The binder covered a helical surface of a PadR family transcriptional regulator from Actinomycetes, where exposed nonpolar side chains lay among arginines and acidic residues. The binder was a nanobody, numbered here sequentially along its chain rather than by an antibody scheme. Nothing was measured: every structure and effect on binding was a computed prediction, presumably a reasonable guess.

Target sequence: MDGIFEKPGRPAEAQLSTARMLLAQFITQIDEFEDMNRQQRRTPRGRDLASRIYGLREGRAKWQARVVELEAQIEEAS

Starting nanobody: QLQLVESGGGLVQPGGSLRLSCEASGFTVSTNDMYWYRQAPGKQRELVAFIYLPGDTNYADSVKGRFTISRDNAKNTVYLQMNSLRPEDTAIYYCAKIVIYRSDNRPYWGKGTPVTVSS

A model of the two together, with the target as the first chain:
């Protein structure tokens, strides 16, 4: 597939590292919102997360799929 | 059952160093994504460092070059070496495992270890 030594470094591994960080941030924000009690959800942070929760869940699904895709690419090259 | 236990926090002067430890049980750190987060009073919990497989690491820009994540597989332990500490590094530091393939998809957090950087 890709040439073993076309570039220095590991573009797929670097992309995977970034994708995992982004996925973790989506997971953490969703978890923060879901752990909020009623009072916390009425704060500016709580209202912000509430207004974005569907987008956050969609972002989690997107980056989860990207992680799986990158893991498969790395497995094939190994 | 999964458990994460952080230790090594304390009071340190600016410019000083600390090494935090996170001992895991119920799973193997070497085959999992492991994270350090921190939370200062009044602030959101923020990602600090990430390790996946030996040699694959990433860091928040605010700590890059000063902090190093590593692990000791024999002790099933993840470390955070913190050098050149600054007052803004003051926070409770949490070790985390995020189980991205589970249906609930929830982070597993340790109880945290407090770090205070003050003159």
């Amino acid at each position: 597939m890709d040439g073993i030594f076309e570039k220095p470094g590991r573009p797929a591994e670097a992309q995977l590292s970034t994708a995992r960080m982004l996925l973790a941030q989506f997971i953490t924000q969703i978890d923060e919102f879901e752990d909020m009690n009623r009072q916390q959800r009425r704060t500016p942070r709580g209202r912000d997360l509430a207004s974005r929760i569907y987008g956050l869940r969609e972002g989690r699904a997107k980056w989860q799929a990207r992680v799986v895709e990158l893991e498969a690419q790395i497995e094939e090259a190994s | 059952q999964l458990q994460l236990v952080e230790s090594g926090g304390g009071l340190v002067q600016p410019g000083g160093s600390l090494r935090l430890s996170c001992e895991a049980s119920g799973f193997t750190v070497s085959t999992n994504d492991m994270y350090w987060y921190r939370q200062a009073p009044g602030k959101q919990r923020e990602l600090v460092a990430f390790i996946y497989l030996p040699g694959d690491t990433n860091y928040a820009d605010s700590v890059k070059g000063r902090f190093t994540i590593s692990r000791d597989n024999a002790k099933n332990t993840v470390y955070l070496q913190m050098n050149s500490l600054r007052p803004e590094d003051t926070a409770i530091y949490y070790c985390a495992k995020i189980v991205i393939y589970r249906s609930d998809n929830r982070p597993y957090w340790g109880k945290g270890t407090p770090v205070t950087v003050s003159s």

In the starting model, the nanobody's CDR1 met target R20 and A24, CDR2 covered S17, R20 and M21, and CDR3 stretched from L23 and I27 to D31, D35 and E71. Framework residues added contacts with target M21, T28 and R45. Each step was made on, and compared with, the best design so far, called the template.

Step 1 combined D33->N and I100->Q. Binder D33, in CDR1, had formed a salt bridge with target R20, and I100, in CDR3, had rested against target L23. Predicted binding was reduced, and the starting design remained the template. The variant could not be placed reliably on the target. Removing a charge or making a nonpolar contact polar could each have been responsible.

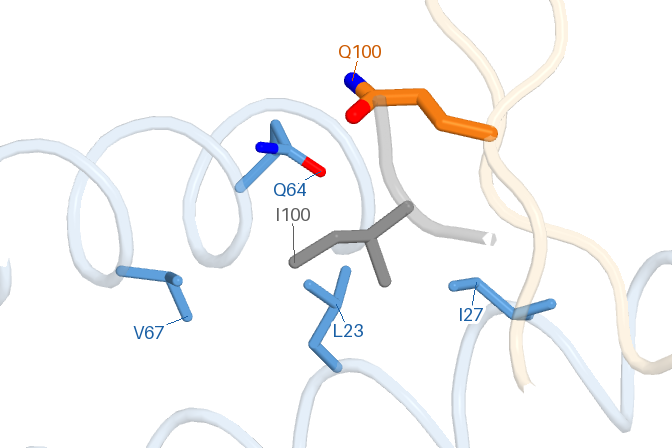
I100->Q laid onto the template's pose, with the old side chain in gray, the new one in orange, and target L23, I27, Q64 and V67 in blue. These views use one predicted model apiece and draw its polar contacts as dashes; some don't hold up in repeat predictions, and the text doesn't count them.

Step 2 made D33->T and R106->S, replacing the binder's salt-bridge partners for target R20 and for target D31 and D35, respectively. The pair was predicted to be deleterious. No dependable binding geometry emerged. Lost charge pairing was a plausible cause, although the two substitutions could not be judged separately.

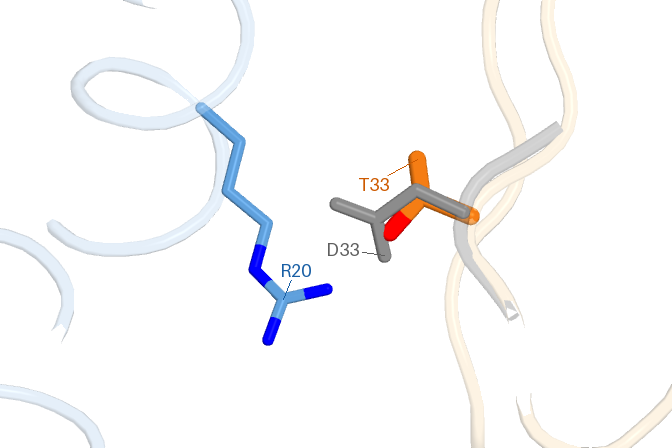
D33->T laid onto the template's pose, beside target R20.

Step 3 changed two tyrosines, Y52->S in CDR2 and Y101->F in CDR3. Y52 had lain against target R20 and hydrogen-bonded to it, while Y101 had hydrogen-bonded to target E71. Predicted binding was essentially unchanged, and the template was kept. S52 only grazed target S17, and F101 found no consistent partner. Binder N58 lost its hydrogen bond to target S17, while P107 gained contact with target T28. Neither tyrosine's hydrogen bond appeared essential.

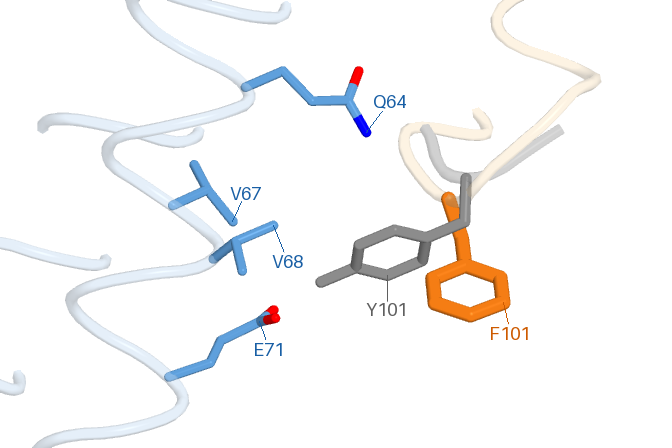
Y101->F with target Q64, V67, V68 and E71.

Step 4 tried Y101->L alone, again removing the hydroxyl that had reached target E71. The result was a predicted gain, and this variant became the template. L101 nestled against target Q64, V67 and V68. A branched aliphatic side chain probably suited the two valines better than an aromatic ring did.

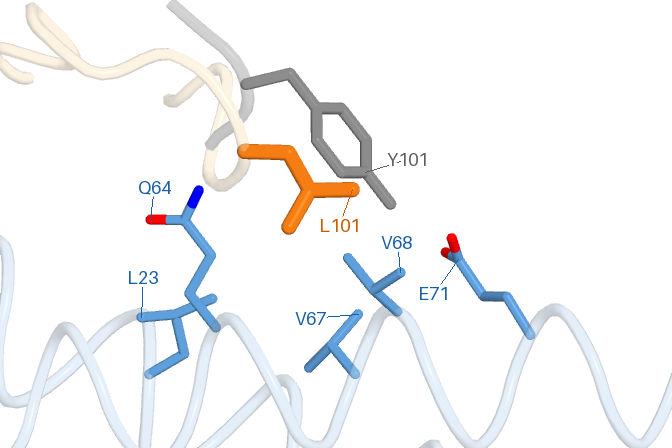
Y101->L with target L23, Q64, V67, V68 and E71.

Step 5 paired P54->D with I100->L. P54, in CDR2, had no lasting contact with the target, whereas I100 now touched target R20, L23 and I27. A large predicted loss followed, and the pair was dropped. The modelled complex was too uncertain to show new contacts. Replacing a rigid proline or shifting a side-chain branch might have altered a loop's shape.

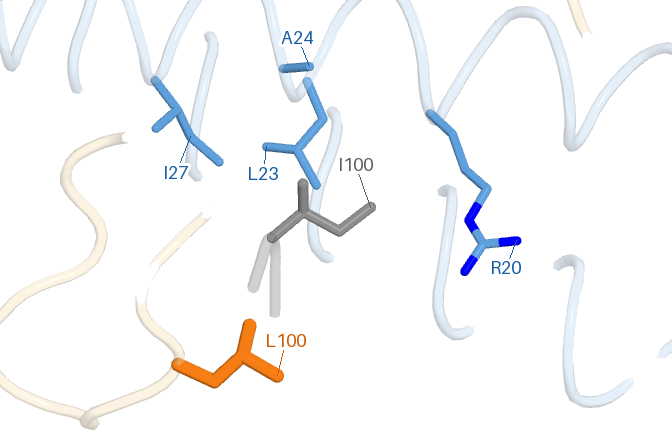
I100->L laid onto the template's pose, among target R20, L23, A24 and I27.

Step 6 combined I100->L with Y52->T. Both old residues had leaned on target R20, and I100 also on L23 and I27. Predicted binding was improved, and both substitutions entered the template. T52 still touched R20, while L100 fitted against target R20, L23 and A24 and made a backbone hydrogen bond to Q64. Binder W109 gained a hydrogen bond to target D31, and D33 lost its salt bridge to R20, which was apparently dispensable here. The smaller residue at 52 may have helped the leucine settle, but neither substitution was tested alone.

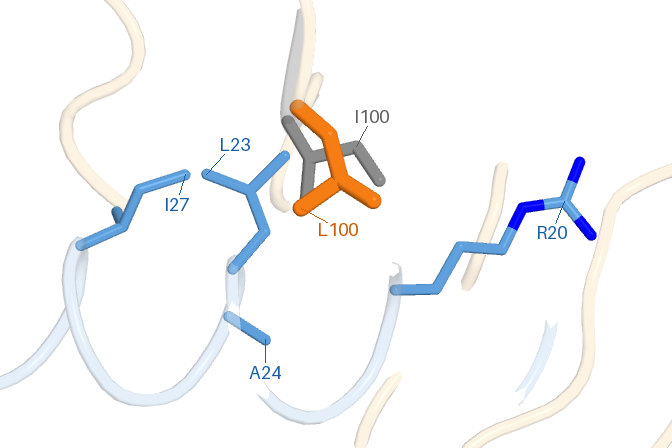
I100->L with target R20, L23, A24 and I27.

Step 7 introduced P54->D and R102->A. P54 still lacked a regular partner, and R102 had made a backbone hydrogen bond to target Q64. The pair was predicted to be beneficial and was carried forward. D54 made no persistent contact and A102 merely brushed Q64, so the contacts did not explain the gain. The template now held both substitutions from step 5, suggesting that their effect depended on the surrounding residues.

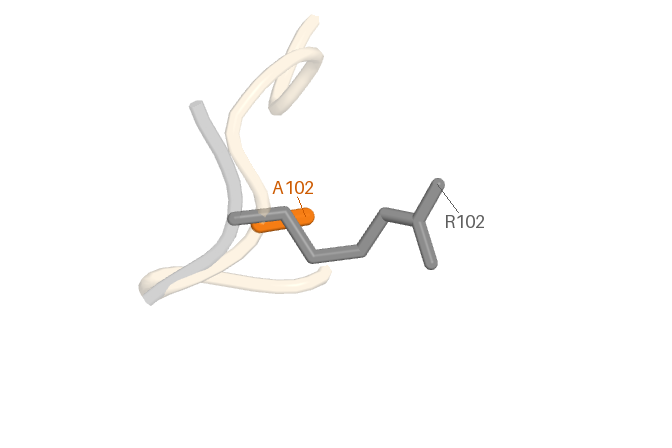
R102->A, with no target residue close enough to be drawn.

Step 8 applied L100->I and L101->Y. L100 had contacted target R20, L23, A24 and Q64, and L101 had covered Q64, V67 and V68. Predicted binding was sharply reduced, so both leucines stayed. The variant had no trustworthy placement, even though both incoming residues had been present at the start. The remodelled interface may have come to rely on the adjacent leucines.

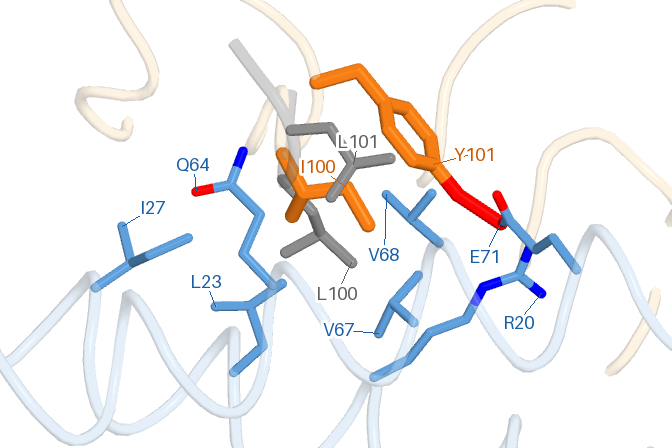
L100->I and L101->Y with target R20, L23, I27, Q64, V67, V68 and E71.

Step 9 made N58->D and V99->D. N58, in CDR2, had hydrogen-bonded to the side chain and backbone of target S17 and touched M21; V99, in CDR3, had no stable contact. This was predicted to be strongly deleterious, and the template stood. No new contacts could be assigned with confidence. Either carboxylate might have been costly to shield from water, or might have disturbed its loop.

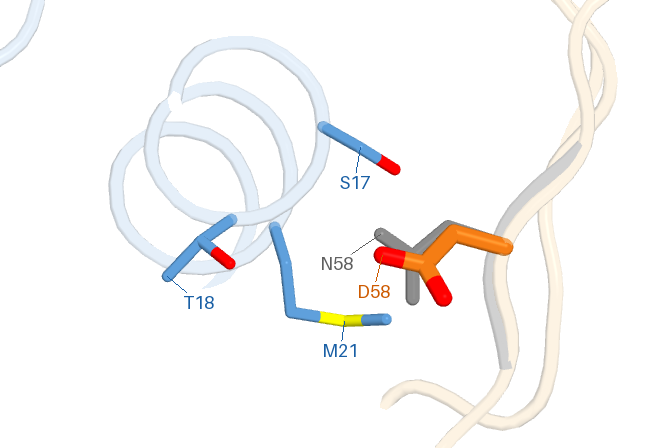
N58->D laid onto the template's pose, near target S17, T18 and M21.

Step 10 altered CDR3 with A102->M and N105->D. A102 had only skimmed target Q64, while N105 had sat against target I27. The outcome was a large predicted loss, and neither was retained. The binder's position was left unresolved. A charge beside nonpolar I27 was one possible cause, and added bulk at 102 another.

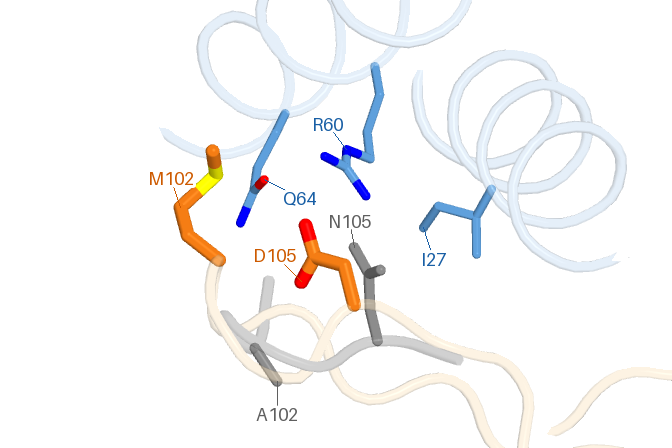
A102->M and N105->D with target I27, R60 and Q64.

Step 11 brought in T57->I and V99->N. T57 had been in marginal contact with target S17, and V99 had not consistently touched the target. Together they gave a predicted gain and formed the new template. Neither new residue engaged the target more than its predecessor. However, binder D56 now lay against target S17, hydrogen-bonded to it and formed a salt bridge with R20, while N58 lost its bond to the S17 backbone. The benefit was probably indirect, through a repositioned CDR2.

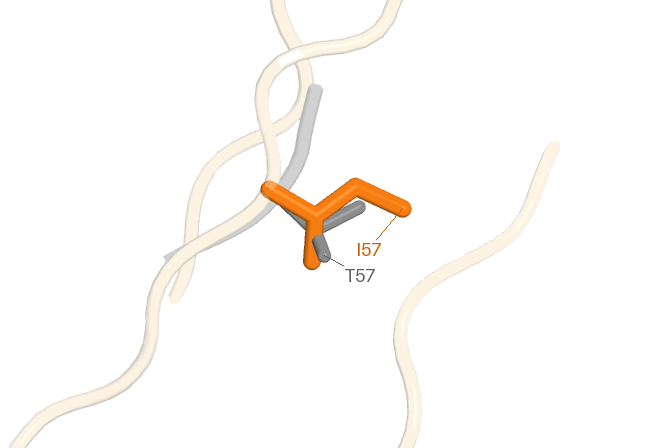
T57->I, with no target residue near enough to be shown.

Step 12 tested D54->P and D56->E. D54 had lightly touched target R20, and D56 had held both S17 and R20. Predicted binding was greatly reduced, and both aspartates were kept. P54 had no steady partner, yet E56 preserved the aspartate's interactions and added a hydrogen bond to the S17 backbone. The contacts therefore did not account for the loss, although strain from the longer side chain or the proline was conceivable.

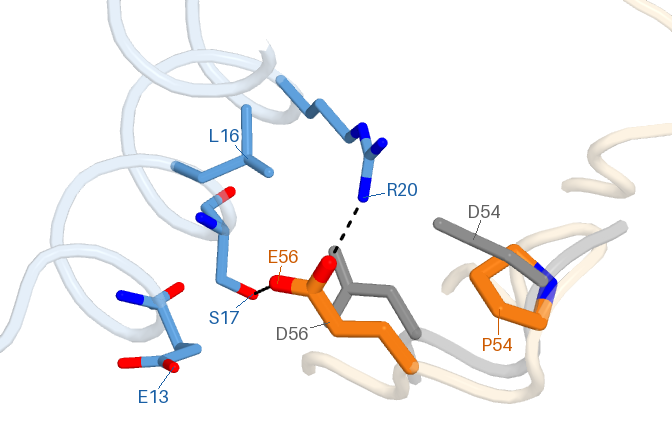
D54->P and D56->E with target E13, L16, S17 and R20.

Step 13 made the single substitution L101->Y, where the leucine had covered target Q64, V67 and V68. It was predicted to be deleterious and was discarded. Y101 hydrogen-bonded to target R20 and E71, made a backbone hydrogen bond to Q64, and touched V67 and E71. It no longer reached V68, and binder L100 lost contact with target I27. As in step 4, nonpolar fit seemed to matter more here than additional hydrogen bonds, which must compete with water.

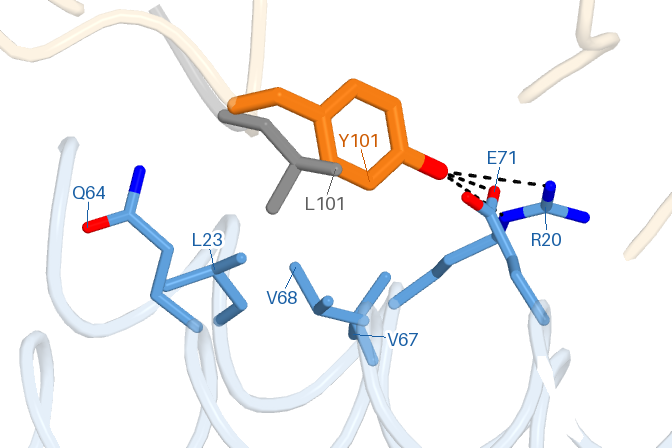
L101->Y with target R20, L23, Q64, V67, V68 and E71.

Step 14 joined I57->T to R106->Y. I57 had scarcely reached target S17, whereas R106 had formed salt bridges with target D31 and D35. The predicted loss was large, leaving the template as it was. No reliable complex was obtained. Tyrosine, like serine in step 2, could not supply a positive charge to the acidic pair, though both attempts included a second substitution.

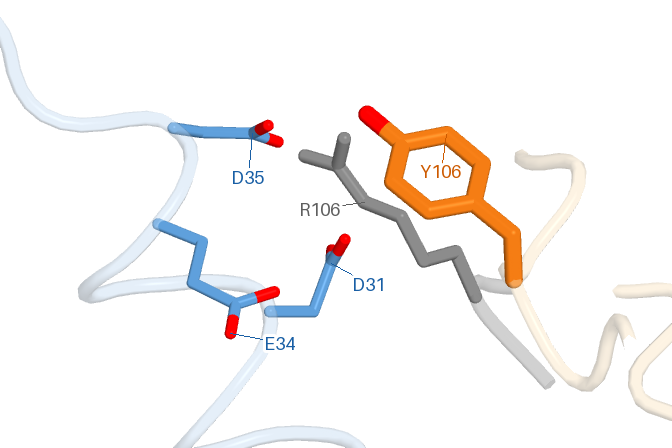
R106->Y laid onto the template's pose, beside target D31, E34 and D35.

Step 15 made L100->E and A102->S. L100 had been seated among target R20, L23, A24 and I27, with a backbone hydrogen bond to Q64, which A102 just grazed. The pair was predicted to be highly deleterious and was set aside. The binding mode became uncertain. Despite nearby R20, this largely nonpolar site probably disfavored glutamate, consistent with the glutamine variant in step 1.

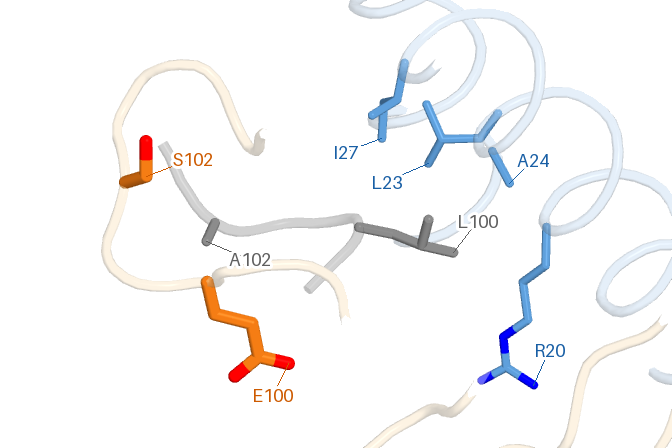
L100->E and A102->S laid onto the template's pose, with target R20, L23, A24 and I27.

Step 16 combined I57->T with N99->D. I57 had only brushed target S17, and N99 had no regular target contact. Predicted binding was much reduced, and the template was retained. The variant could not be positioned with confidence, although it differed from the step 7 template only by aspartate in place of valine at 99. Together with step 9, this suggested that aspartate was poorly tolerated there, perhaps through an effect on CDR3 conformation.

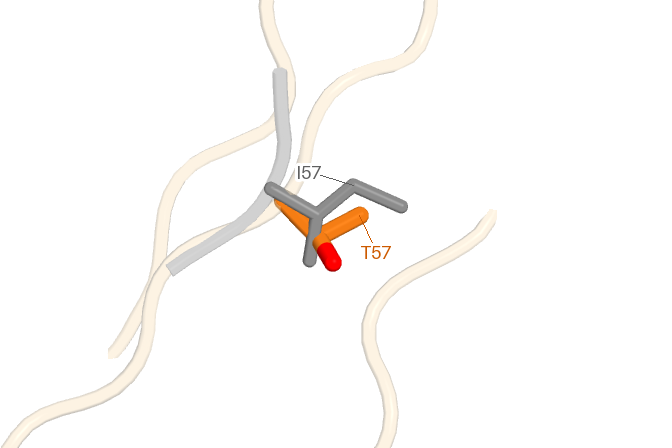
I57->T laid onto the template's pose, with no target residue close enough to be drawn.

Step 17 introduced A102->R and P107->K. A102 had been at the edge of target Q64, and P107 had pressed against target I27 and D31. A large predicted loss resulted, and neither substitution was adopted. The model offered no credible placement. Since earlier templates had accommodated R102, the likelier cause was exchanging a compact, loop-constraining proline for a flexible, charged lysine beside I27.

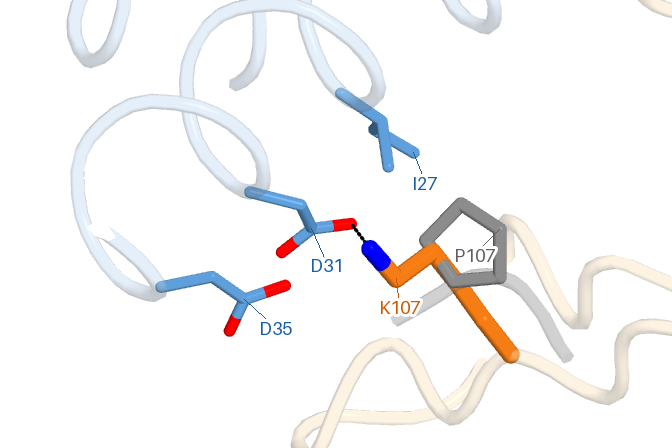
P107->K with target I27, D31 and D35.

The best design overall was the template from step 11, carrying Y52->T, P54->D, T57->I, V99->N, I100->L, Y101->L and R102->A. Its predicted binding was greatly improved over the start, and its interface was modelled with confidence.

Final nanobody: QLQLVESGGGLVQPGGSLRLSCEASGFTVSTNDMYWYRQAPGKQRELVAFITLDGDINYADSVKGRFTISRDNAKNTVYLQMNSLRPEDTAIYYCAKINLLASDNRPYWGKGTPVTVSS

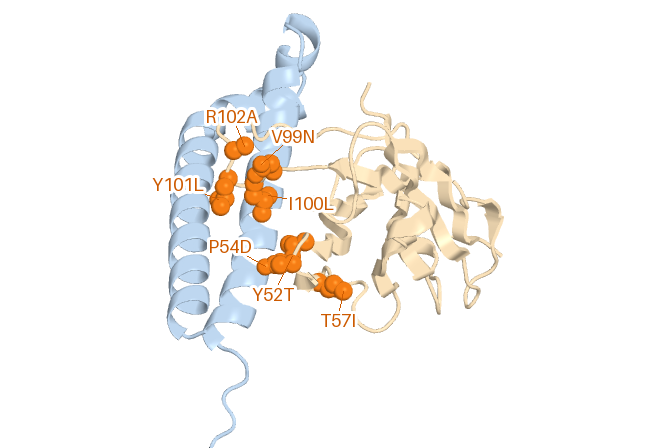
The whole final complex, with the target in pale blue, the binder in pale orange, and side chains that differ from the start as orange spheres.

The predictions favored a binder that met this target's nonpolar patches with aliphatic side chains. The clearest case was leucine at 101, against target Q64, V67 and V68, which was preferred to tyrosine in single substitutions made in both directions. Binder L100 covered target R20, L23, A24 and I27, while I98, N105 and P107 gathered around I27. Unvaried binder residues completed the surface: L47 and F50 on target M21, Y35 on A24, Y37 and W109 on T28, and Q44 on R45.

Around that core, the favored design paired charges, with binder R106 facing target D31 and D35, and binder D56 facing R20. D56 and the neutral amide of N58 also hydrogen-bonded to target S17. Small residues at binder positions 52 and 102, along with D54, I57 and N99, accompanied predicted gains, but only in pairs.

The predictions argued most directly against tyrosine at 101 and aspartate at 99. Paired substitutions also cautioned against a polar or charged residue at 100, an acid at 105, loss of R106 or P107, and lengthening D56 while restoring proline at 54. Extra hydrogen bonds alone were a poor guide to predicted binding on this surface.